# Side-chain changes across a nanobody interface with an OmpA family protein

The target was an OmpA family protein from Bacteroidota, and the sequence used may be one domain of it. The binder was a nanobody, numbered sequentially along the chain shown.

Target sequence: MAKRIFESGSAAILPASVPELKKALLTLKNNVNMGMEIRGHTDDVGTEKYNLALSEARAKAVYDYLVSGGIEPSRLSYTGMGETQPIADNNTPEGRKQNRRTEFKVIAN

Starting nanobody sequence: QVQLVESGGGLVQAGGSLRLSCAASGFSLTVGNQYWYRQAPGKEREWVAAILGNGSITEYADSVKGRFTISRDNAKNTVYLQMNSLKPEDTAVYYCYVLQPDQYWGQGTQVTVSA

Structure prediction before any mutation:
């Protein structure tokens, strides 16, 4: 499941989130045939266009982090989903928090 | 050995400008994420700006949008923060932060904006 990784309204990775990102990095290093897709998601606050751009930027930030750690770019992809894939009710603060997520999808092993 | 060398801080009157520099050695900045943080006396350290990956994405805290610009000169392996229209509330120690993939912090440079 996705975890909160970024500063509010930004693609800037939170320093406190780095230990969790390092787990993803180590998993990729330890499984050399593994591929991973990074998917960014938002809640529905703001325009669809803004949320698509934000989610894409966030997915790319995680992608760039993993590449900086030595993962071959060909093993990774990133996609911004914007607000199109809610998993909870956007009419509640709790639901919006759940929808603001980053998913790490294994796409090969 | 990785080193981050910050410079460009100082005393400036409100409305003035400063340019901060963070020169990196021991690794290339072209593929990682670089940030500016600041900490005012008695307050928590807060994020100011980010430049990500190849430099095509820049982000700013709301309090500095339109006044500050983060940039990177890959040939000089240096990240900059151009600070315009400075206000007394911008007074803080400014820290360079690099995530690539380890976390590195500079020692900070003082910016003081007088009324």
């Amino acid at each position: 499941m996705a975890k909160r990784i970024f500063e509010s309204g930004s693609a800037a990775i939170l320093p406190a989130s780095v230990p969790e990102l390092k787990k993803a990095l180590l998993t990729l290093k330890n499984n050399v045939n593994m591929g991973m897709e990074i998917r960014g998601h938002t809640d529905d606050v703001g325009t669809e266009k803004y949320n698509l751009a934000l989610s894409e930027a966030r997915a790319k930030a995680v992608y760039d982090y993993l590449v900086s750690g030595g993962i071959e770019p060909s093993r990774l992809s990133y996609t911004g989903m914007g607000e199109t894939q809610p998993i909870a009710d956007n009419n509640t603060p709790e639901g919006r928090k759940q929808n603001r997520r980053t998913e790490f999808k294994v796409i090969a092993n | 050995q990785v080193q981050l060398v910050e410079s460009g801080g100082g005393l400036v009157q409100a409305g003035g400008s400063l340019r901060l520099s963070c020169a990196a050695s021991g690794f290339s900045l072209t593929v990682g994420n670089q940030y500016w943080y600041r900490q005012a006396p008695g307050k928590e350290r807060e994020w100011v700006a980010a430049i990500l990956g190849n430099g095509s994405i820049t982000e700013y805290a709301d309090s500095v949008k339109g006044r500050f610009t983060i940039s990177r000169d890959n040939a000089k392996n240096t990240v900059y923060l151009q600070m315009n229209s400075l206000k007394p509330e911008d007074t803080a120690v400014y820290y360079c932060y690099v995530l690539q993939p380890d976390q590195y912090w500079g020692q900070g440079t003082q910016v003081t904006v007088s009324a």

Structures and outcomes alike were computed with a structure prediction model, not measured, and may not reflect real binding.

## The CDR3 leucine and the CDR1 tyrosine

Trial 1 was L to F at position 99, in CDR3. Binding-wise, the variant was predicted to be badly impaired, and the starting design remained the baseline. L99 had sat against I13, V18 and Y65 of the target, a largely greasy patch. With F99 the model no longer placed the binder with confidence, so no new contacts could be read. The larger, rigid aromatic ring probably suited this site less well than leucine.

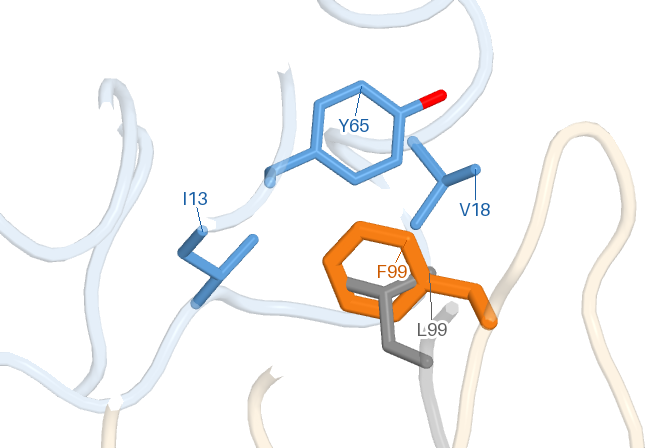
Close-up of L to F at position 99, with the old side chain in gray, the new one in orange and the target's I13, V18 and Y65 in blue. Here and below, any dashes link polar atoms that lie close in one sampled model; the text goes by what most predictions agree on, which may be fewer bonds.

Trial 2 was L to T at the same position. Following this substitution, the target was predicted to be bound worse than by the baseline, which was kept. T99 still met the target's V18 and Y65 but lost I13. Nearby, the binder's P101 lost L25 and Y65, while Q100 gained a hydrogen bond to the backbone of Y65. Threonine is smaller and more polar than leucine, which may explain the weaker fit to a greasy surface.

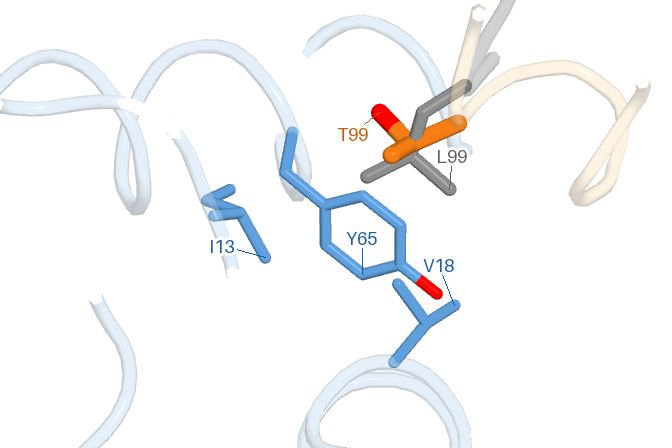
Close-up of L to T at position 99, with the target's I13, V18 and Y65.

Trial 3 moved to CDR1. Change: Y to S at position 35. Predicted effect on the binder's hold on the target: tighter. The substitution was carried forward into a new baseline. Y35 had rested on the target's A12 and hydrogen-bonded to the backbone of I13; S35 kept only a marginal contact with A12. Elsewhere, the binder's E59 gained hydrogen bonds to S10 and to the backbone of A11, while I57 let go of A57 and K60. The smaller serine may have relieved crowding and let CDR2 settle closer to the loop, though the contacts alone do not prove it.

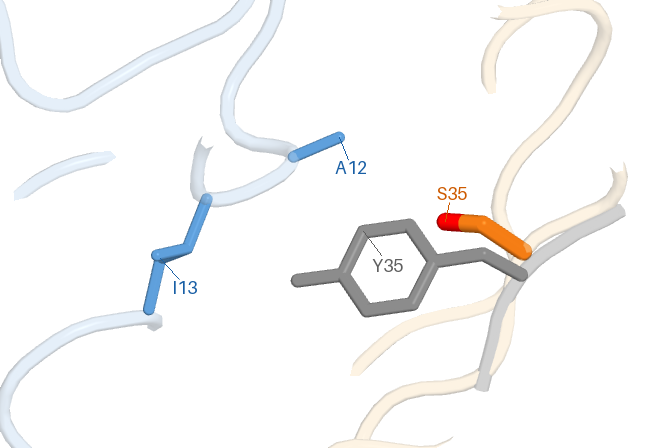
Close-up of Y to S at position 35, with the target's A12 and I13.

Trial 4 returned to CDR3 with L to I at position 99. Taken alone, this variant may well bind the target less tightly than the baseline, and it was not adopted. I99 touched the same target residues as L99 had: I13, V18 and Y65. The two side chains are equally greasy and differ only in shape, so the listed contacts do not explain the predicted loss.

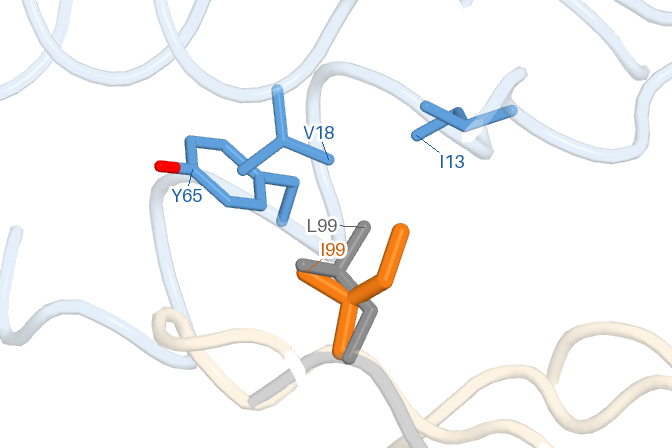
Close-up of L to I at position 99, with the target's I13, V18 and Y65.

## CDR2 against the alanine loop

Trial 5 was A to E at position 50, in CDR2. Binding-wise, the variant was predicted to be impaired, and the baseline stood. A50 had only grazed the target's A12. E50 leaned on A12 and hydrogen-bonded to its backbone, but the binder's L52 shifted from A11 to A61, and E59 lost its hydrogen bond to S10. A larger, charged side chain was probably a poor match for this alanine-rich surface, even with a new hydrogen bond.

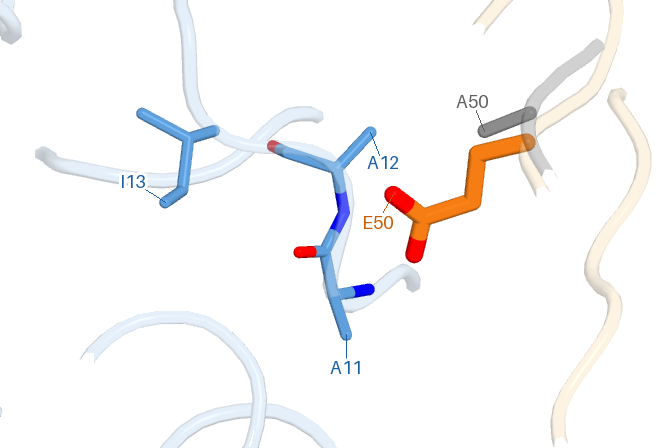
Close-up of A to E at position 50, with the target's A11, A12 and I13.

Trial 6 was L to K at position 52, also in CDR2. Following this substitution, the target was predicted to be bound far worse than by the baseline, which was retained. L52 had made a nonpolar contact with the target's A11. K52 replaced it with a hydrogen bond to the backbone of A11. One likely reason for the loss is that a positive charge was brought to a place that had been filled by a greasy side chain.

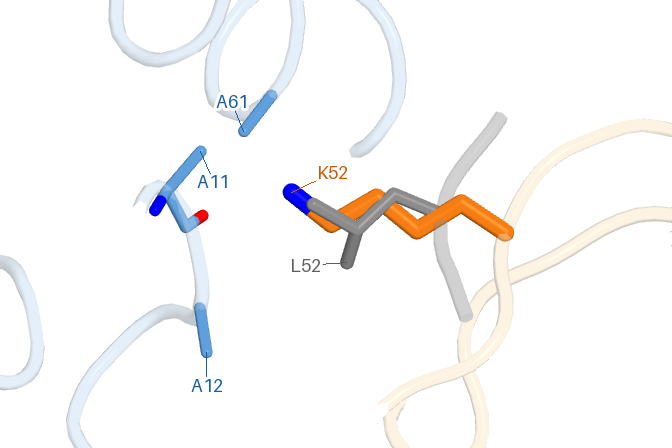
Close-up of L to K at position 52, with the target's A11, A12 and A61.

## The CDR3 loop and the edge of CDR1

Trial 7 concerned CDR3. Change: Y to N at position 97. Predicted effect on the binder's hold on the target: much looser. The baseline was unchanged. Y97 had laid its aromatic ring against the target's P15, and the short, polar N97 hardly reached it. Other binder residues gained contacts, among them N33 with the backbone of A61, A50 with A12 and I57 with A57. These did not make up for the change, presumably because asparagine lacks the broad aromatic surface that suits a proline.

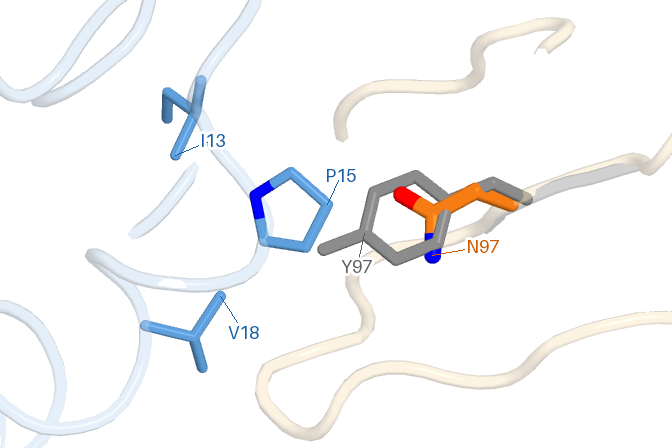
Close-up of Y to N at position 97, with the target's I13, P15 and V18.

Trial 8 was P to E at position 101, further along CDR3. Taken alone, this variant may well bind the target about as tightly as the baseline, and it was not carried forward. P101 had touched the target's L25, Y65 and G69. E101 kept L25 and G69, formed a salt bridge with K29, and hydrogen-bonded through its own backbone to Y65. The added charge pairing may have been offset by the cost of placing a charged group beside a greasy one.

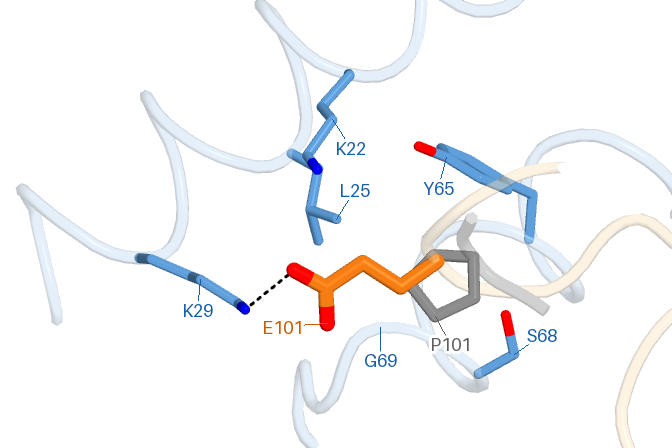
Close-up of P to E at position 101, with the target's K22, L25, K29, Y65, S68 and G69.

Trial 9 was P to A at position 101. Binding-wise, the variant was predicted to be essentially unchanged, and the baseline stayed in place. A101 gave up the side-chain contacts with the target's L25, Y65 and G69, but its backbone hydrogen-bonded to Y65. The new bond may roughly have balanced the surface lost with the smaller side chain.

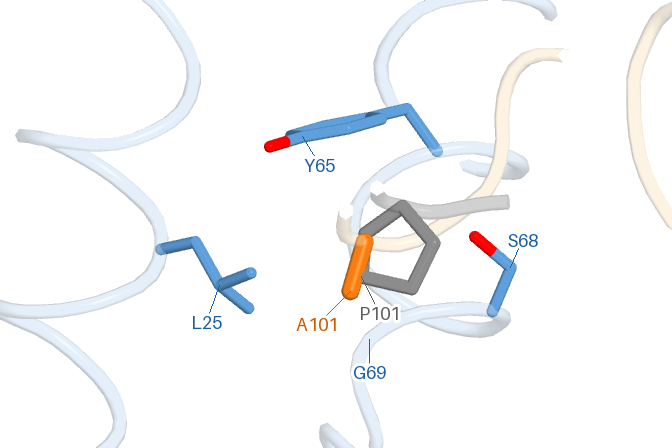
Close-up of P to A at position 101, with the target's L25, Y65, S68 and G69.

Trial 10 was V to I at position 31, in CDR1. Following this substitution, the target was predicted to be bound about as well as by the baseline, which was kept. V31 had made only slight contact with the target's D64 and S68, whereas I31 rested more firmly on S68. The extra greasy bulk probably gained little because serine is small and polar.

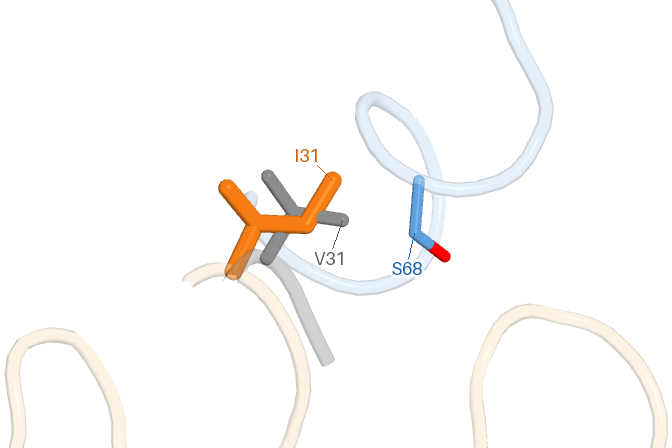
Close-up of V to I at position 31, with the target's S68.

Trial 11 came back to CDR3. Change: P to V at position 101. Predicted effect on the binder's hold on the target: tighter. V101 joined S35 in the new baseline. Like A101, V101 hydrogen-bonded through its backbone to the target's Y65 and showed none of proline's earlier side-chain contacts; the binder's Y37 also came to rest on E7. Since alanine made the same backbone bond without a predicted gain, that bond cannot be the whole reason. Valine's larger greasy side chain may have helped, but the contacts do not settle the matter.

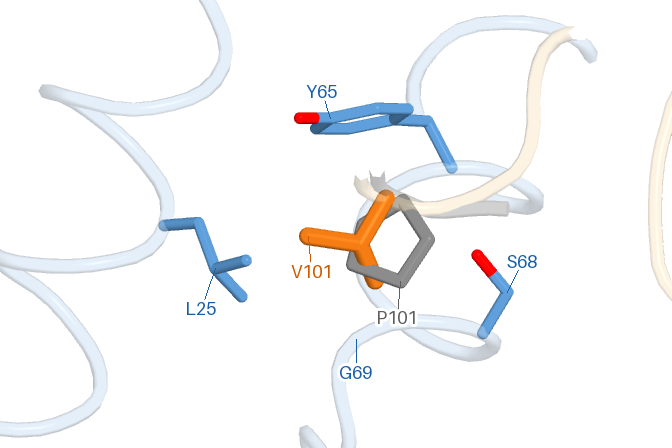
Close-up of P to V at position 101, with the target's L25, Y65, S68 and G69.

## Bulk and polarity around the CDR loops

Trial 12 was A to W at position 50, in CDR2. Taken alone, this variant may well bind the target far less tightly than the baseline, which was left as it was. In place of A50's slight touch on A12, W50 spread over the target's A11, A12 and A61. In the process the binder's L52 moved from A11 to D64, and Y37 lost E7. The large ring system probably displaced neighbors that had been better placed.

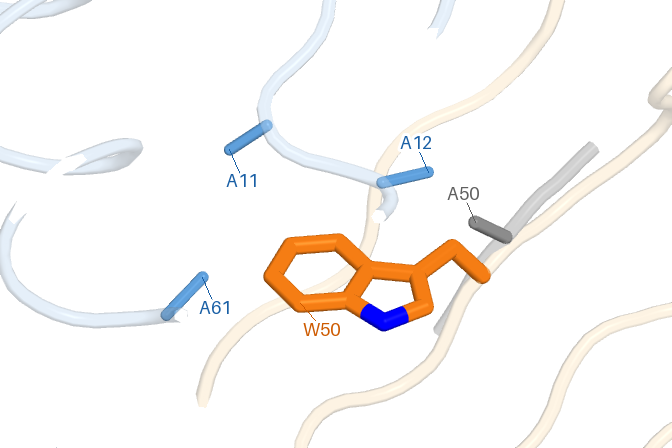
Close-up of A to W at position 50, with the target's A11, A12 and A61.

Trial 13 was L to F at position 99 again, now alongside S35 and V101. Binding-wise, the variant was predicted to be severely impaired, and L99 was retained. This time the contacts could be read: F99 met the target's I13, V18 and Y65, as L99 had, and added L21. However, V101 lost its backbone hydrogen bond to Y65, and Q103 lost P15. The bulkier ring may have gained its own contacts at the expense of the residues around it.

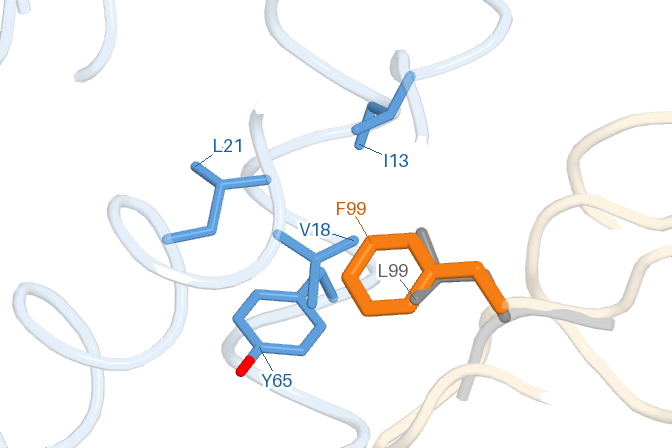
Close-up of L to F at position 99 in the background of trial 13, with the target's I13, V18, L21 and Y65.

Trial 14 was E to Y at position 59, in CDR2. Following this substitution, the target was predicted to be bound better than by the baseline, so Y59 was carried forward with S35 and V101. E59 had hydrogen-bonded to the target's S10 and to the backbone of A11. Y59 gave up both bonds and lay against S10 and A11 instead. A broad, uncharged aromatic surface probably suited this small-residue loop better than a charged side chain.

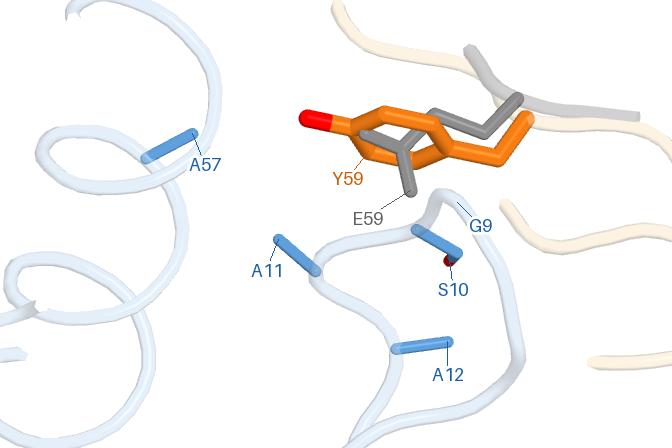
Close-up of E to Y at position 59, with the target's G9, S10, A11, A12 and A57.

Trial 15 tested CDR1 in this new background. Change: S to Y at position 35. Predicted effect on the binder's hold on the target: looser. S35 stayed in the baseline. The restored Y35 rested on the target's A12 and I13 and hydrogen-bonded to the backbone of I13, where S35 had made only marginal contact. More contact thus went with a worse prediction, which again suggests that tyrosine's bulk was costly here.

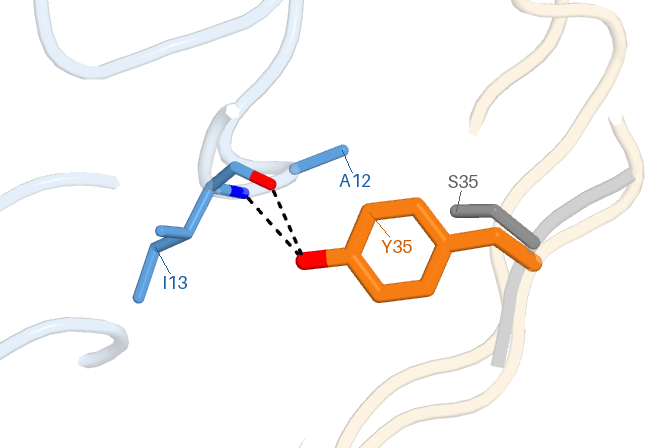
Close-up of S to Y at position 35, with the target's A12 and I13.

Trial 16 was L to M at position 52, in CDR2. Taken alone, this variant may well bind the target about as tightly as the baseline, and it was not adopted. M52 kept L52's contact with the target's A11 and added A12, while the binder's W47 lost A12. Both side chains are nonpolar and similar in size, which probably explains the small effect.

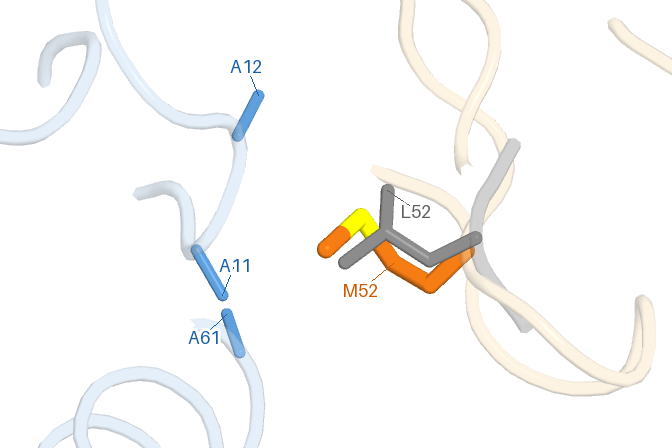
Close-up of L to M at position 52, with the target's A11, A12 and A61.

Trial 17 was Y to I at position 97, in CDR3. Binding-wise, the variant was predicted to be greatly impaired, and Y97 was kept. I97 retained only a trace of the contact with the target's P15. The binder's L99 moved onto P15 and lost Y65, and Q103 lost V18. Isoleucine is greasy but not aromatic, so greasiness alone was probably not enough at this position.

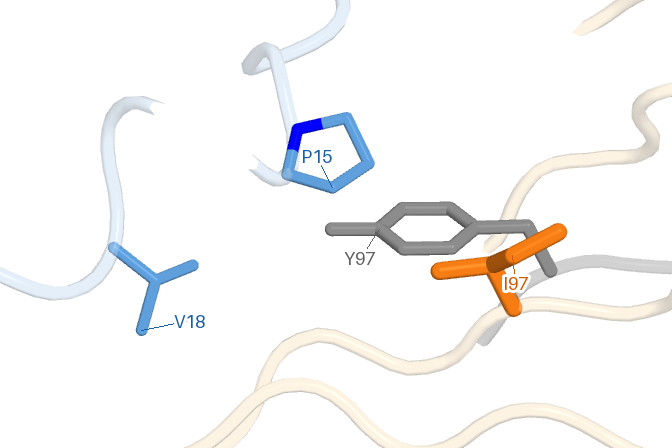
Close-up of Y to I at position 97, with the target's P15 and V18.

Trial 18 was Q to Y at position 103, near the end of CDR3. Following this substitution, the target was predicted to be bound worse than by the baseline, which was unchanged. Q103 had hydrogen-bonded to the backbone of the target's P15 while touching P15 and V18. Y103 kept only V18. The loss of the polar link to P15 is a likely reason.

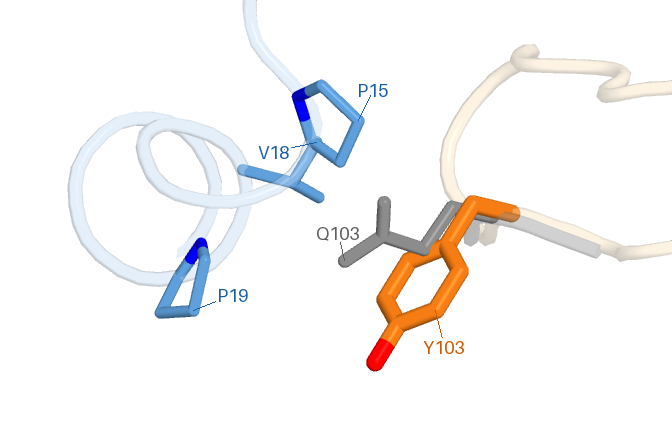
Close-up of Q to Y at position 103, with the target's P15, V18 and P19.

Trial 19 returned to CDR2. Change: Y to L at position 59. Predicted effect on the binder's hold on the target: much looser. Y59 therefore stayed. L59 held on to the target's A11 but lost S10, and the binder's L52 lost A11. Leucine's smaller, non-aromatic side chain probably covered the loop less well than tyrosine's ring.

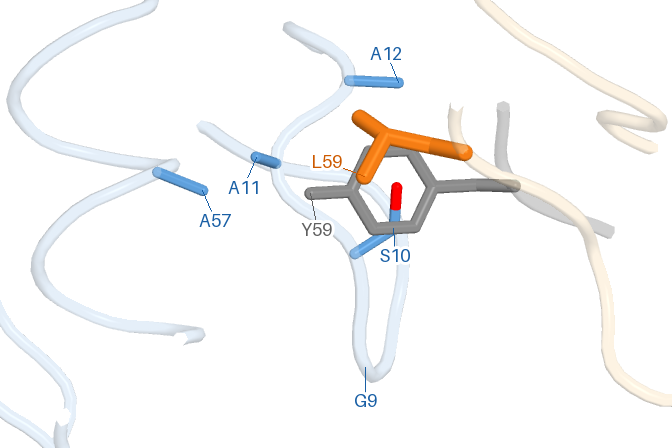
Close-up of Y to L at position 59, with the target's G9, S10, A11, A12 and A57.

## The resulting interface and what the target wants

The best design overall was the one from trial 14, carrying S35, V101 and Y59. It was predicted to bind far better than the starting nanobody.

Best nanobody sequence: QVQLVESGGGLVQAGGSLRLSCAASGFSLTVGNQSWYRQAPGKEREWVAAILGNGSITYYADSVKGRFTISRDNAKNTVYLQMNSLKPEDTAVYYCYVLQVDQYWGQGTQVTVSA

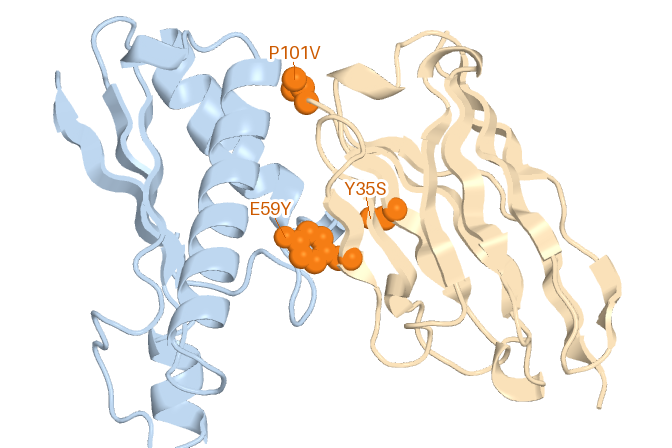
The whole final complex, with the target in pale blue, the binder in pale orange and the side chains that differ from the start shown as orange spheres.

The predictions favor a binder that covers two neighboring surfaces of this target: the small-residue loop from E7 to I13, and the greasy helical patch around P15, V18, L25 and Y65.

On the helical side, position 99 carried much of the interface. It favored leucine: threonine, isoleucine and phenylalanine were all predicted to be worse, phenylalanine most severely. Position 97 favored tyrosine against P15, and neither a polar nor a greasy non-aromatic replacement sufficed. Position 103 favored glutamine, which can touch P15 and V18 while bonding to the P15 backbone. Position 101 was more tolerant. Proline, alanine and glutamate were predicted to be about equal there and valine better, for reasons that remain uncertain.

On the loop side, position 59 favored tyrosine over both glutamate and leucine. Position 52 called for an uncharged, greasy side chain, with leucine and methionine about equal and lysine far worse. Position 50 was best left as alanine, since both larger replacements were predicted to hurt. Position 35 favored serine over tyrosine in both backgrounds tested, and position 31 accepted valine or isoleucine.

The binder's Y37, W47 and W105 also lined the interface, and D102 formed a salt bridge with K22. None of these was varied, so their importance is untested; keeping them is simply the cautious choice.

What the predictions advise against is bulk at positions 35 and 50, a positive charge at 52, and loss of the aromatic ring at 97 or 59. They also warn against judging a substitution by its own new contacts: F99, W50 and Y35 all gained some, yet all were predicted to weaken the hold on the target.